Interviewer: The target is holo-ACP synthase from Balneatrix alpica: MIIGIGTDLVEIARIEAVLTRTANRFARKILADAEWALFEQSSQPAAWLAKRWAAKEACAKALGTGVAQGISLTHMQVFNDELGAPYLQLVDRAMEIAQSKGINQWHLSLADEQAYALAFVVMSRNPSVQAQS

The starting binder is an antibody Fv: VH: QVQLVQSGAEVKKPGASVKVSCKASGYTFTSYIIHWVRQAPGQGLEWMGWILMIIGLTNYTQMFQGRVTMTRDTSISTAYMEVSRLRSDDTAVYYCARLTRSQTGKYDNTVWGKGTTVTVSS VL: QSALTQPPSASGSPGQSVTISCTGTSSDIGDNDDFSWYQQHPGKAPKLMIYESNKKHSGVPDRFSGSKSGNTASLTVSGLQAEDEADYYCSSFFIKGRIVFGGGTKLTVL

Where do they meet?

Designer: On a largely helical site with neighbouring strands and loops. Heavy R101 forms a salt bridge with target D33, light D33 and D34 pair with target R25 and R28, and CDR-H2 covers target A34, A37, L38 and F79. Numbering runs sequentially along each chain. Every structure and binding effect here is computed rather than measured.

Interviewer: The first round is heavy L57P + light F94P. Should I worry about binding?

Designer: Yes, it is predicted to worsen. Light F94 in CDR-L3 rests against target D33 and W36, whereas proline makes no lasting contact. Heavy position 57 only grazes target Q41 either way, and heavy R101 loses its packing against target D33. The missing ring may matter, though either proline could also distort its loop. The starting design remains the baseline.

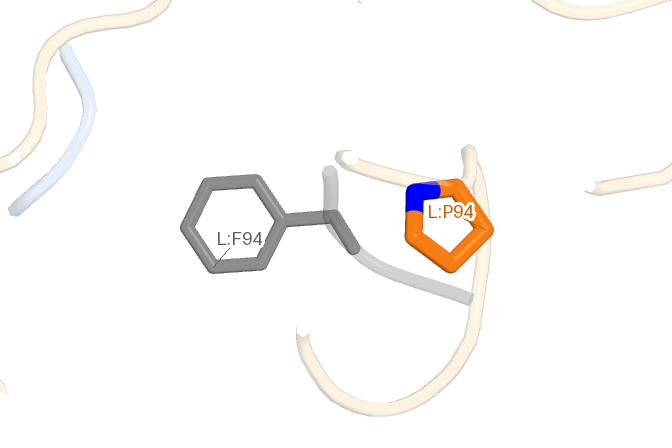
Light F94P is shown with the old binder laid onto the new pose, the old side chain gray and the new orange; target residues, blue in close-ups, are too distant to be drawn here. In every panel, a dashed line is a polar contact in that particular model; the text goes by what most predictions agree on, which may be fewer bonds.

Interviewer: Is heavy R101L + light D34R a weaker or stronger partner?

Designer: Far weaker, by prediction, so it is dropped. Heavy R101 in CDR-H3 pairs with target D33 and hydrogen-bonds to the backbone of target R28 and L31, which a leucine side chain cannot do. Light D34R turns the acidic partner of target R28 positive. The variant cannot be placed reliably, so lost charge pairing is only an inference.

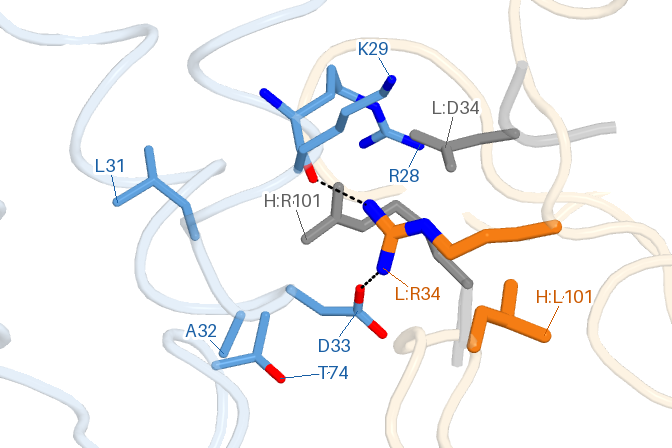
Heavy R101L + light D34R is shown with target R28, L31 and D33.

Interviewer: Does heavy Y107F + light F94L improve affinity?

Designer: No, predicted affinity drops, and the baseline stands. Heavy F107 lies against target D92 as the tyrosine does, but light L94 fails to keep the ring's contacts with target D33 and W36. Heavy R101 also loses its hydrogen bond to target L31. Both replacements of light F94 give up the same packing, although neither comes alone.

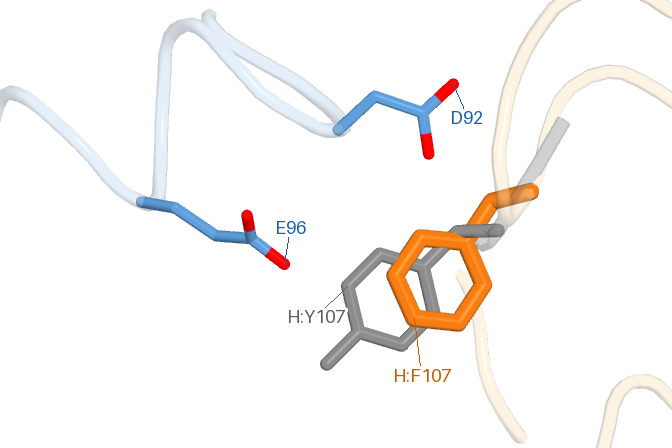
Heavy Y107F is shown with target D92 and E96.

Interviewer: Is light N32Y + light G97L harmful or helpful?

Designer: Helpful, the prediction says, and it becomes the baseline. Light position 32 trades a hydrogen bond to target R28 for packing against it. Light position 97 trades a backbone hydrogen bond to target E40 for contact with target D33 and W36, and heavy I55 gains contact with target L38. Burying more nonpolar surface plausibly helps, but the credit belongs to the pair.

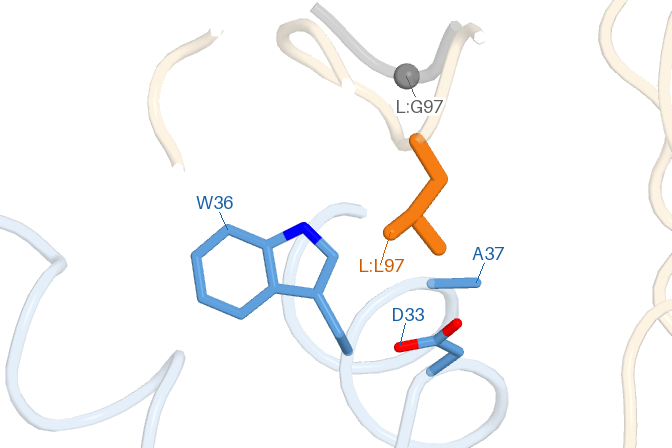
Light G97L is shown with target D33, W36 and A37, the old binder laid onto the new pose.

Interviewer: Is heavy T30S + light Y32F worth synthesizing for tighter binding?

Designer: Probably not; predicted binding is about the same, so the baseline stays. Heavy S30 lacks threonine's hydrogen bond to target Q89, and light F32 no longer settles against target R28. Heavy S31 loses its bond to target Q77 but gains contact with target F79. The lost contacts may be minor, or offset by that gain.

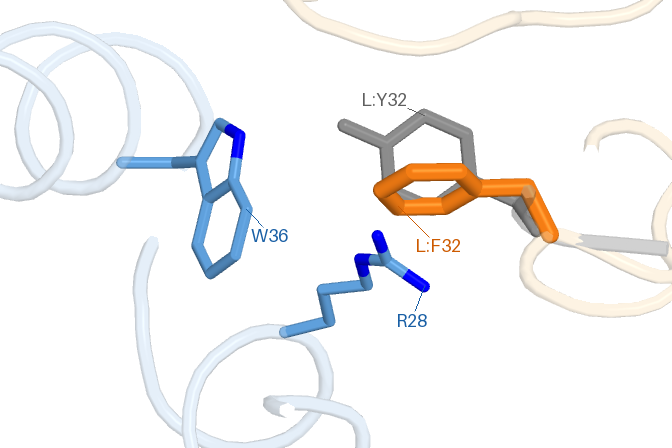
Light Y32F is shown with target R28 and W36.

Interviewer: Is heavy T28I + heavy S31D bad news for binding?

Designer: Yes, predicted binding suffers badly, and neither is kept. Heavy position 28 only skims target Q89 and S133 in both forms. Heavy S31 hydrogen-bonds to target Q77 and Q89, while aspartate merely leans on Q89. Heavy T30 loses its bond to target Q89 too, and heavy Y107 its packing on target E96, though heavy T104 gains a bond to target D92. This glutamine patch may prefer a small neutral hydroxyl to a charge.

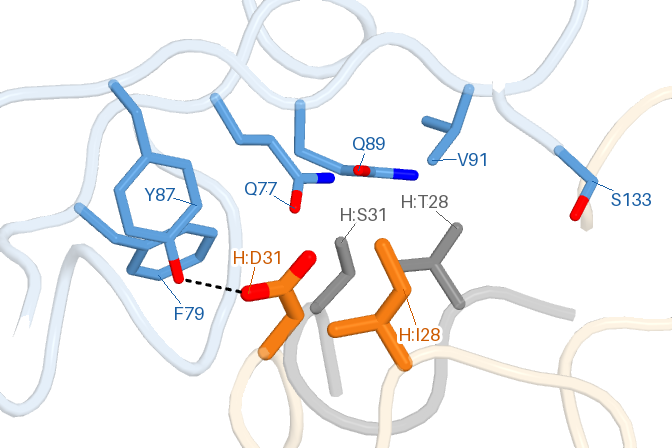
Heavy T28I + heavy S31D is shown with target Q77, Q89 and S133.

Interviewer: I'm worried heavy I33Y + heavy L57F might wreck binding. Should I be?

Designer: Yes, it is predicted to worsen greatly, so the baseline holds. Heavy I33 fits against target D33 and A34, and heavy L57 against target Q41. Aromatic rings may be too bulky so close to this helix, but the variant has no trustworthy pose to confirm that.

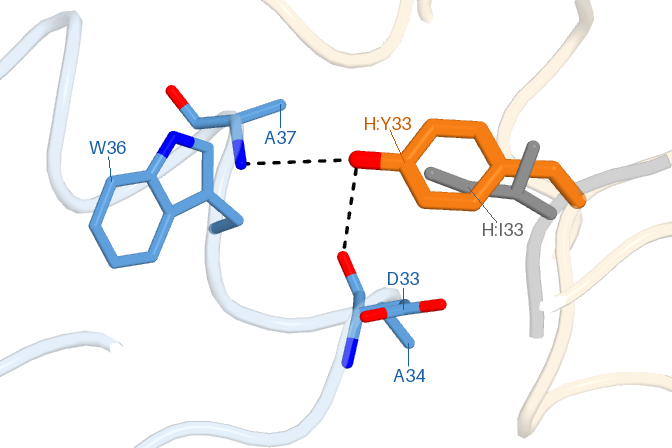
Heavy I33Y is shown with target D33, A34, W36 and A37.

Interviewer: Does heavy L57A + heavy Y107F make a weaker or stronger partner?

Designer: Weaker, as modelled, and it is set aside. Alanine at heavy 57 scarcely reaches target Q41, where leucine packs. In this baseline, heavy Y107 lies against target D92, R93 and E96 and hydrogen-bonds to E96. Phenylalanine, lacking the hydroxyl, loses that bond and the R93 contact. Either substitution could account for the decline.

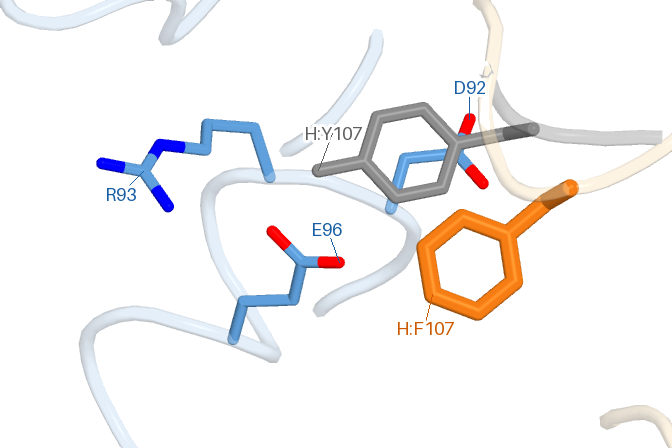
Heavy Y107F is shown with target D92, R93 and E96.

Interviewer: Can you tell me whether heavy L52I + heavy N109I improves affinity?

Designer: Computed affinity drops sharply, so neither carries forward. Heavy L52 nestles against target A34 and L38, but isoleucine only brushes A34 and A37. Heavy position 109 loses a faint contact with target D92. Although heavy I54 gains contact with target Y87, heavy R101 loses its backbone bond to target D33, and heavy Y107 its packing on target E96. Isoleucine branches nearer the backbone than leucine, which may spoil the fit at heavy 52.

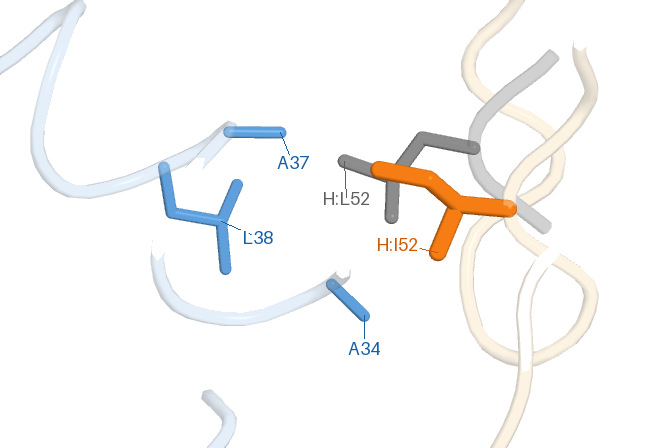
Heavy L52I is shown with target A34, A37 and L38.

Interviewer: Heavy T104S + light K96G: harmful or helpful?

Designer: Helpful, by prediction, and both join the baseline. Heavy T104 just grazes target D92, and serine has no stable contact in this round. Light position 96 remains at the fringe of target E40. These contacts do not explain the gain.

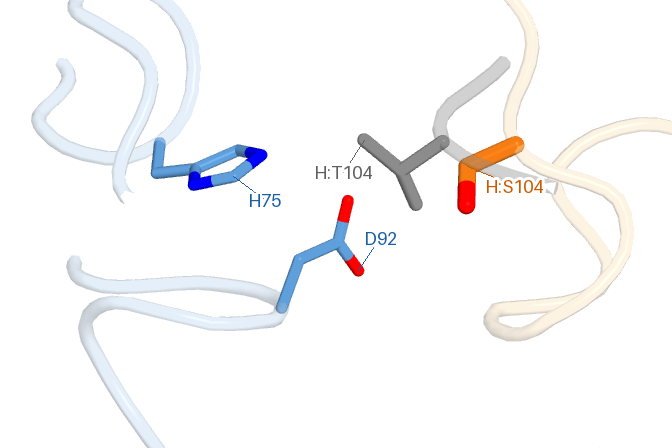
Heavy T104S is shown with target H75 and D92.

Interviewer: If I want tighter binding, is heavy I54V + heavy S102L worth making?

Designer: Likely yes; predicted binding improves, making this the new baseline. Heavy V54 keeps isoleucine's contact with target F79 with one carbon fewer. Heavy S102 has no consistent partner, whereas leucine lies against target K29, and light L97 now also reaches target A37. Lysine's long hydrocarbon stem can suit a leucine, which may explain the gain, though the two substitutions are not separated.

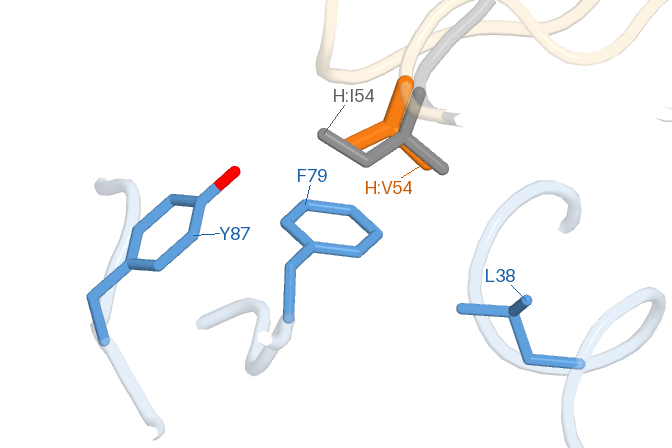
Heavy I54V is shown with target L38, F79 and Y87.

Interviewer: Frankly, is heavy T30P + heavy L57M bad news?

Designer: Yes, modelled binding suffers, and the baseline is unchanged. Methionine at heavy 57 keeps target Q41 and adds A37, but proline at heavy 30 gives up the hydrogen bond to target Q89. Heavy S31 loses its bond to target Q77, and heavy L102 leaves target K29. New packing of heavy F29, heavy S31 and light Y32 against target Q89, F79 and R28, respectively, apparently does not compensate.

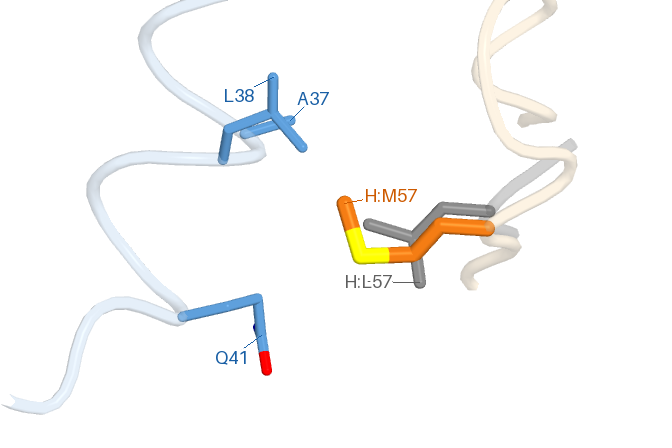
Heavy L57M is shown with target A37, L38 and Q41.

Interviewer: Should I worry about heavy Y32R + heavy L52R?

Designer: Yes, binding is predicted to be far worse, and the pair is dropped. Heavy Y32 lightly touches target A34, V91 and D92, while heavy L52 covers target A34 and L38. A long, charged arginine probably suits that nonpolar patch poorly, but the variant's placement is too uncertain to assign new contacts.

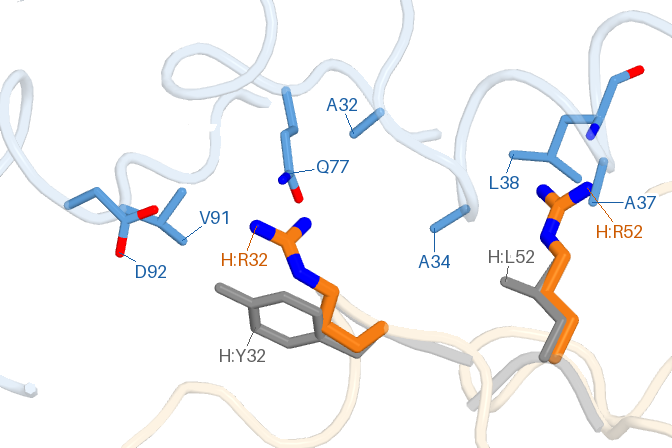
Heavy Y32R + heavy L52R is shown laid onto the earlier design's pose, with target A34, L38, V91 and D92.

Interviewer: Is the heavy R101Q + heavy Y107I variant weaker or stronger?

Designer: Much weaker, the prediction suggests, so the baseline stays. Of arginine's network, heavy Q101 retains only its own backbone bond to target D33. Heavy I107 loses the hold on target D92, R93 and E96, and heavy K106 loses its salt bridge to E96. Heavy L102 shifts from target K29 to R28, D33 and W36, while light L97 leaves target A37. Disturbing two CDR-H3 anchors together probably explains the size of the loss.

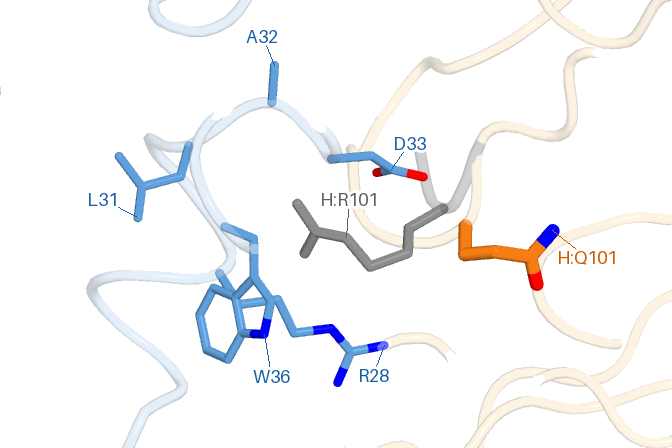
Heavy R101Q is shown with target R28, L31 and D33.

Interviewer: Does affinity improve with heavy T28L + light L97K?

Designer: No, it is expected to drop, and neither is kept. Heavy L28 packs against target Q89, V91 and S133, where threonine hardly makes contact. But light K97 abandons leucine's patch on target D33, W36 and A37 and only brushes E40. That patch seems to be worth more than the added CDR-H1 packing.

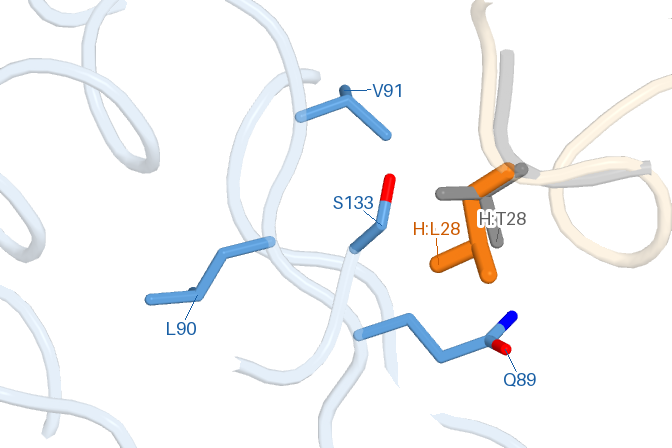
Heavy T28L is shown with target Q89, V91 and S133.

Interviewer: Is light D34S + light L97F harmful or helpful?

Designer: Very harmful to predicted binding, so the baseline holds. Serine at light 34 loses the salt bridge to target R28. Light F97 keeps target D33 and W36 but not A37. Light D31 and Y32 gain contacts with target R28, and Y32 bonds to target W36, yet heavy R101 and L102 lose packing on target D33 and K29. The missing acid is a plausible cause, consistent with the light D34R round, though neither round isolates it.

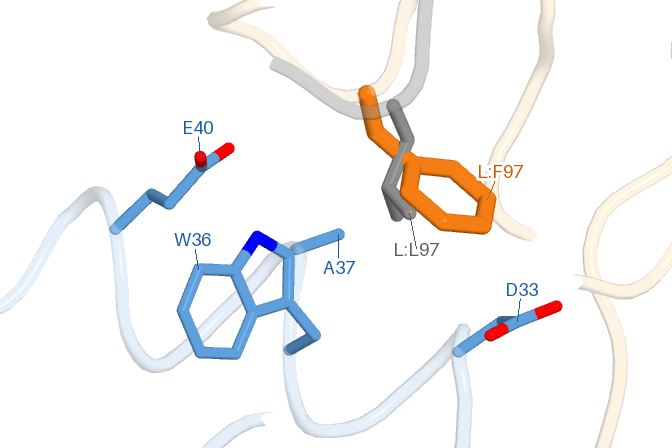
Light L97F is shown with target D33, W36, A37 and E40.

Interviewer: Would heavy Y107F + light F93L be worth synthesizing for tighter binding?

Designer: No, it is predicted to bind far worse and is not adopted. Heavy F107 keeps only target R93, losing D92 and E96, hydrogen bond included. Light position 93 swaps a marginal contact with target D33 for one with R28, and heavy L102 leaves target K29. Every round containing heavy Y107F fares worse, which suggests the hydroxyl matters, but another substitution always accompanies it.

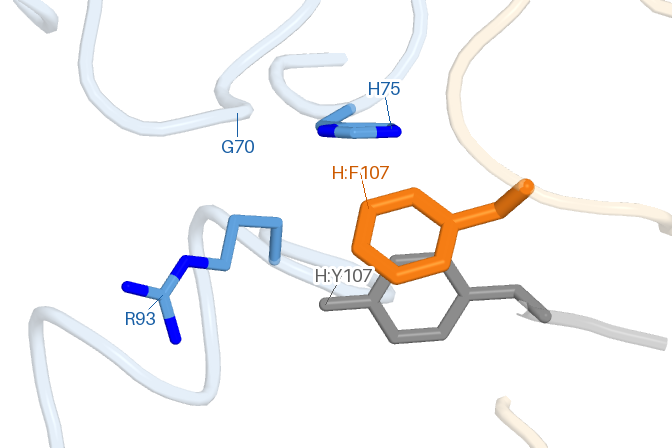
Heavy Y107F is shown with target G70, H75 and R93, the old binder laid onto the new pose.

Interviewer: Which design is best overall?

Designer: The one carrying heavy I54V + S102L + T104S and light N32Y + K96G + G97L: VH: QVQLVQSGAEVKKPGASVKVSCKASGYTFTSYIIHWVRQAPGQGLEWMGWILMVIGLTNYTQMFQGRVTMTRDTSISTAYMEVSRLRSDDTAVYYCARLTRLQSGKYDNTVWGKGTTVTVSS VL: QSALTQPPSASGSPGQSVTISCTGTSSDIGDYDDFSWYQQHPGKAPKLMIYESNKKHSGVPDRFSGSKSGNTASLTVSGLQAEDEADYYCSSFFIGLRIVFGGGTKLTVL

It is predicted to bind far better than the start, with a confidently modelled interface. In that model, heavy S104 also hydrogen-bonds to target H75, and the light G96 backbone to target E40.

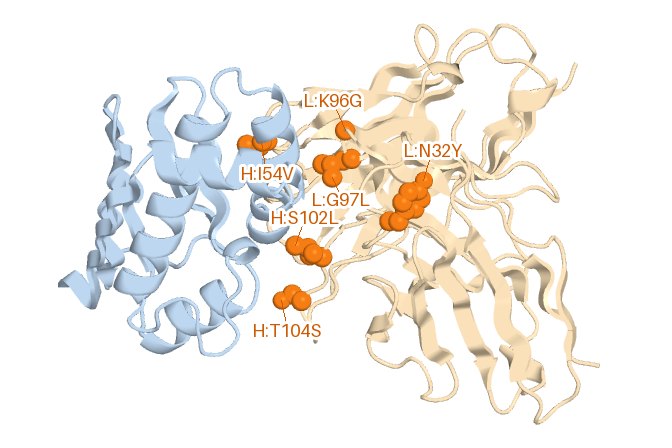
The whole final complex is shown with the target pale blue, the binder pale orange and side chains that differ from the start as orange spheres.

Interviewer: What does this target want from a binder?

Designer: The substitutions come in pairs, so preferences at single positions are inferences. The predictions favor matched charges: arginine at heavy 101 for target D33 and the nearby backbone, lysine at heavy 106 for target E96, and aspartates at light 31, 33 and 34 for target R25 and R28. They also favor tyrosine at heavy 107 against target D92, R93 and E96, and small hydroxyl residues at heavy 30 and 31 near target Q77 and Q89.

Around those, they favor medium-sized aliphatic side chains: light L97 on target D33, W36 and A37, heavy L102 on target K29, and heavy I33, L52 and L57 along the helix from target D33 to Q41. Light 94 is best left aromatic. The predictions argue against removing or reversing the paired charges, putting charge on the nonpolar patches, crowding that helix with new rings, and introducing prolines into the contacting loops.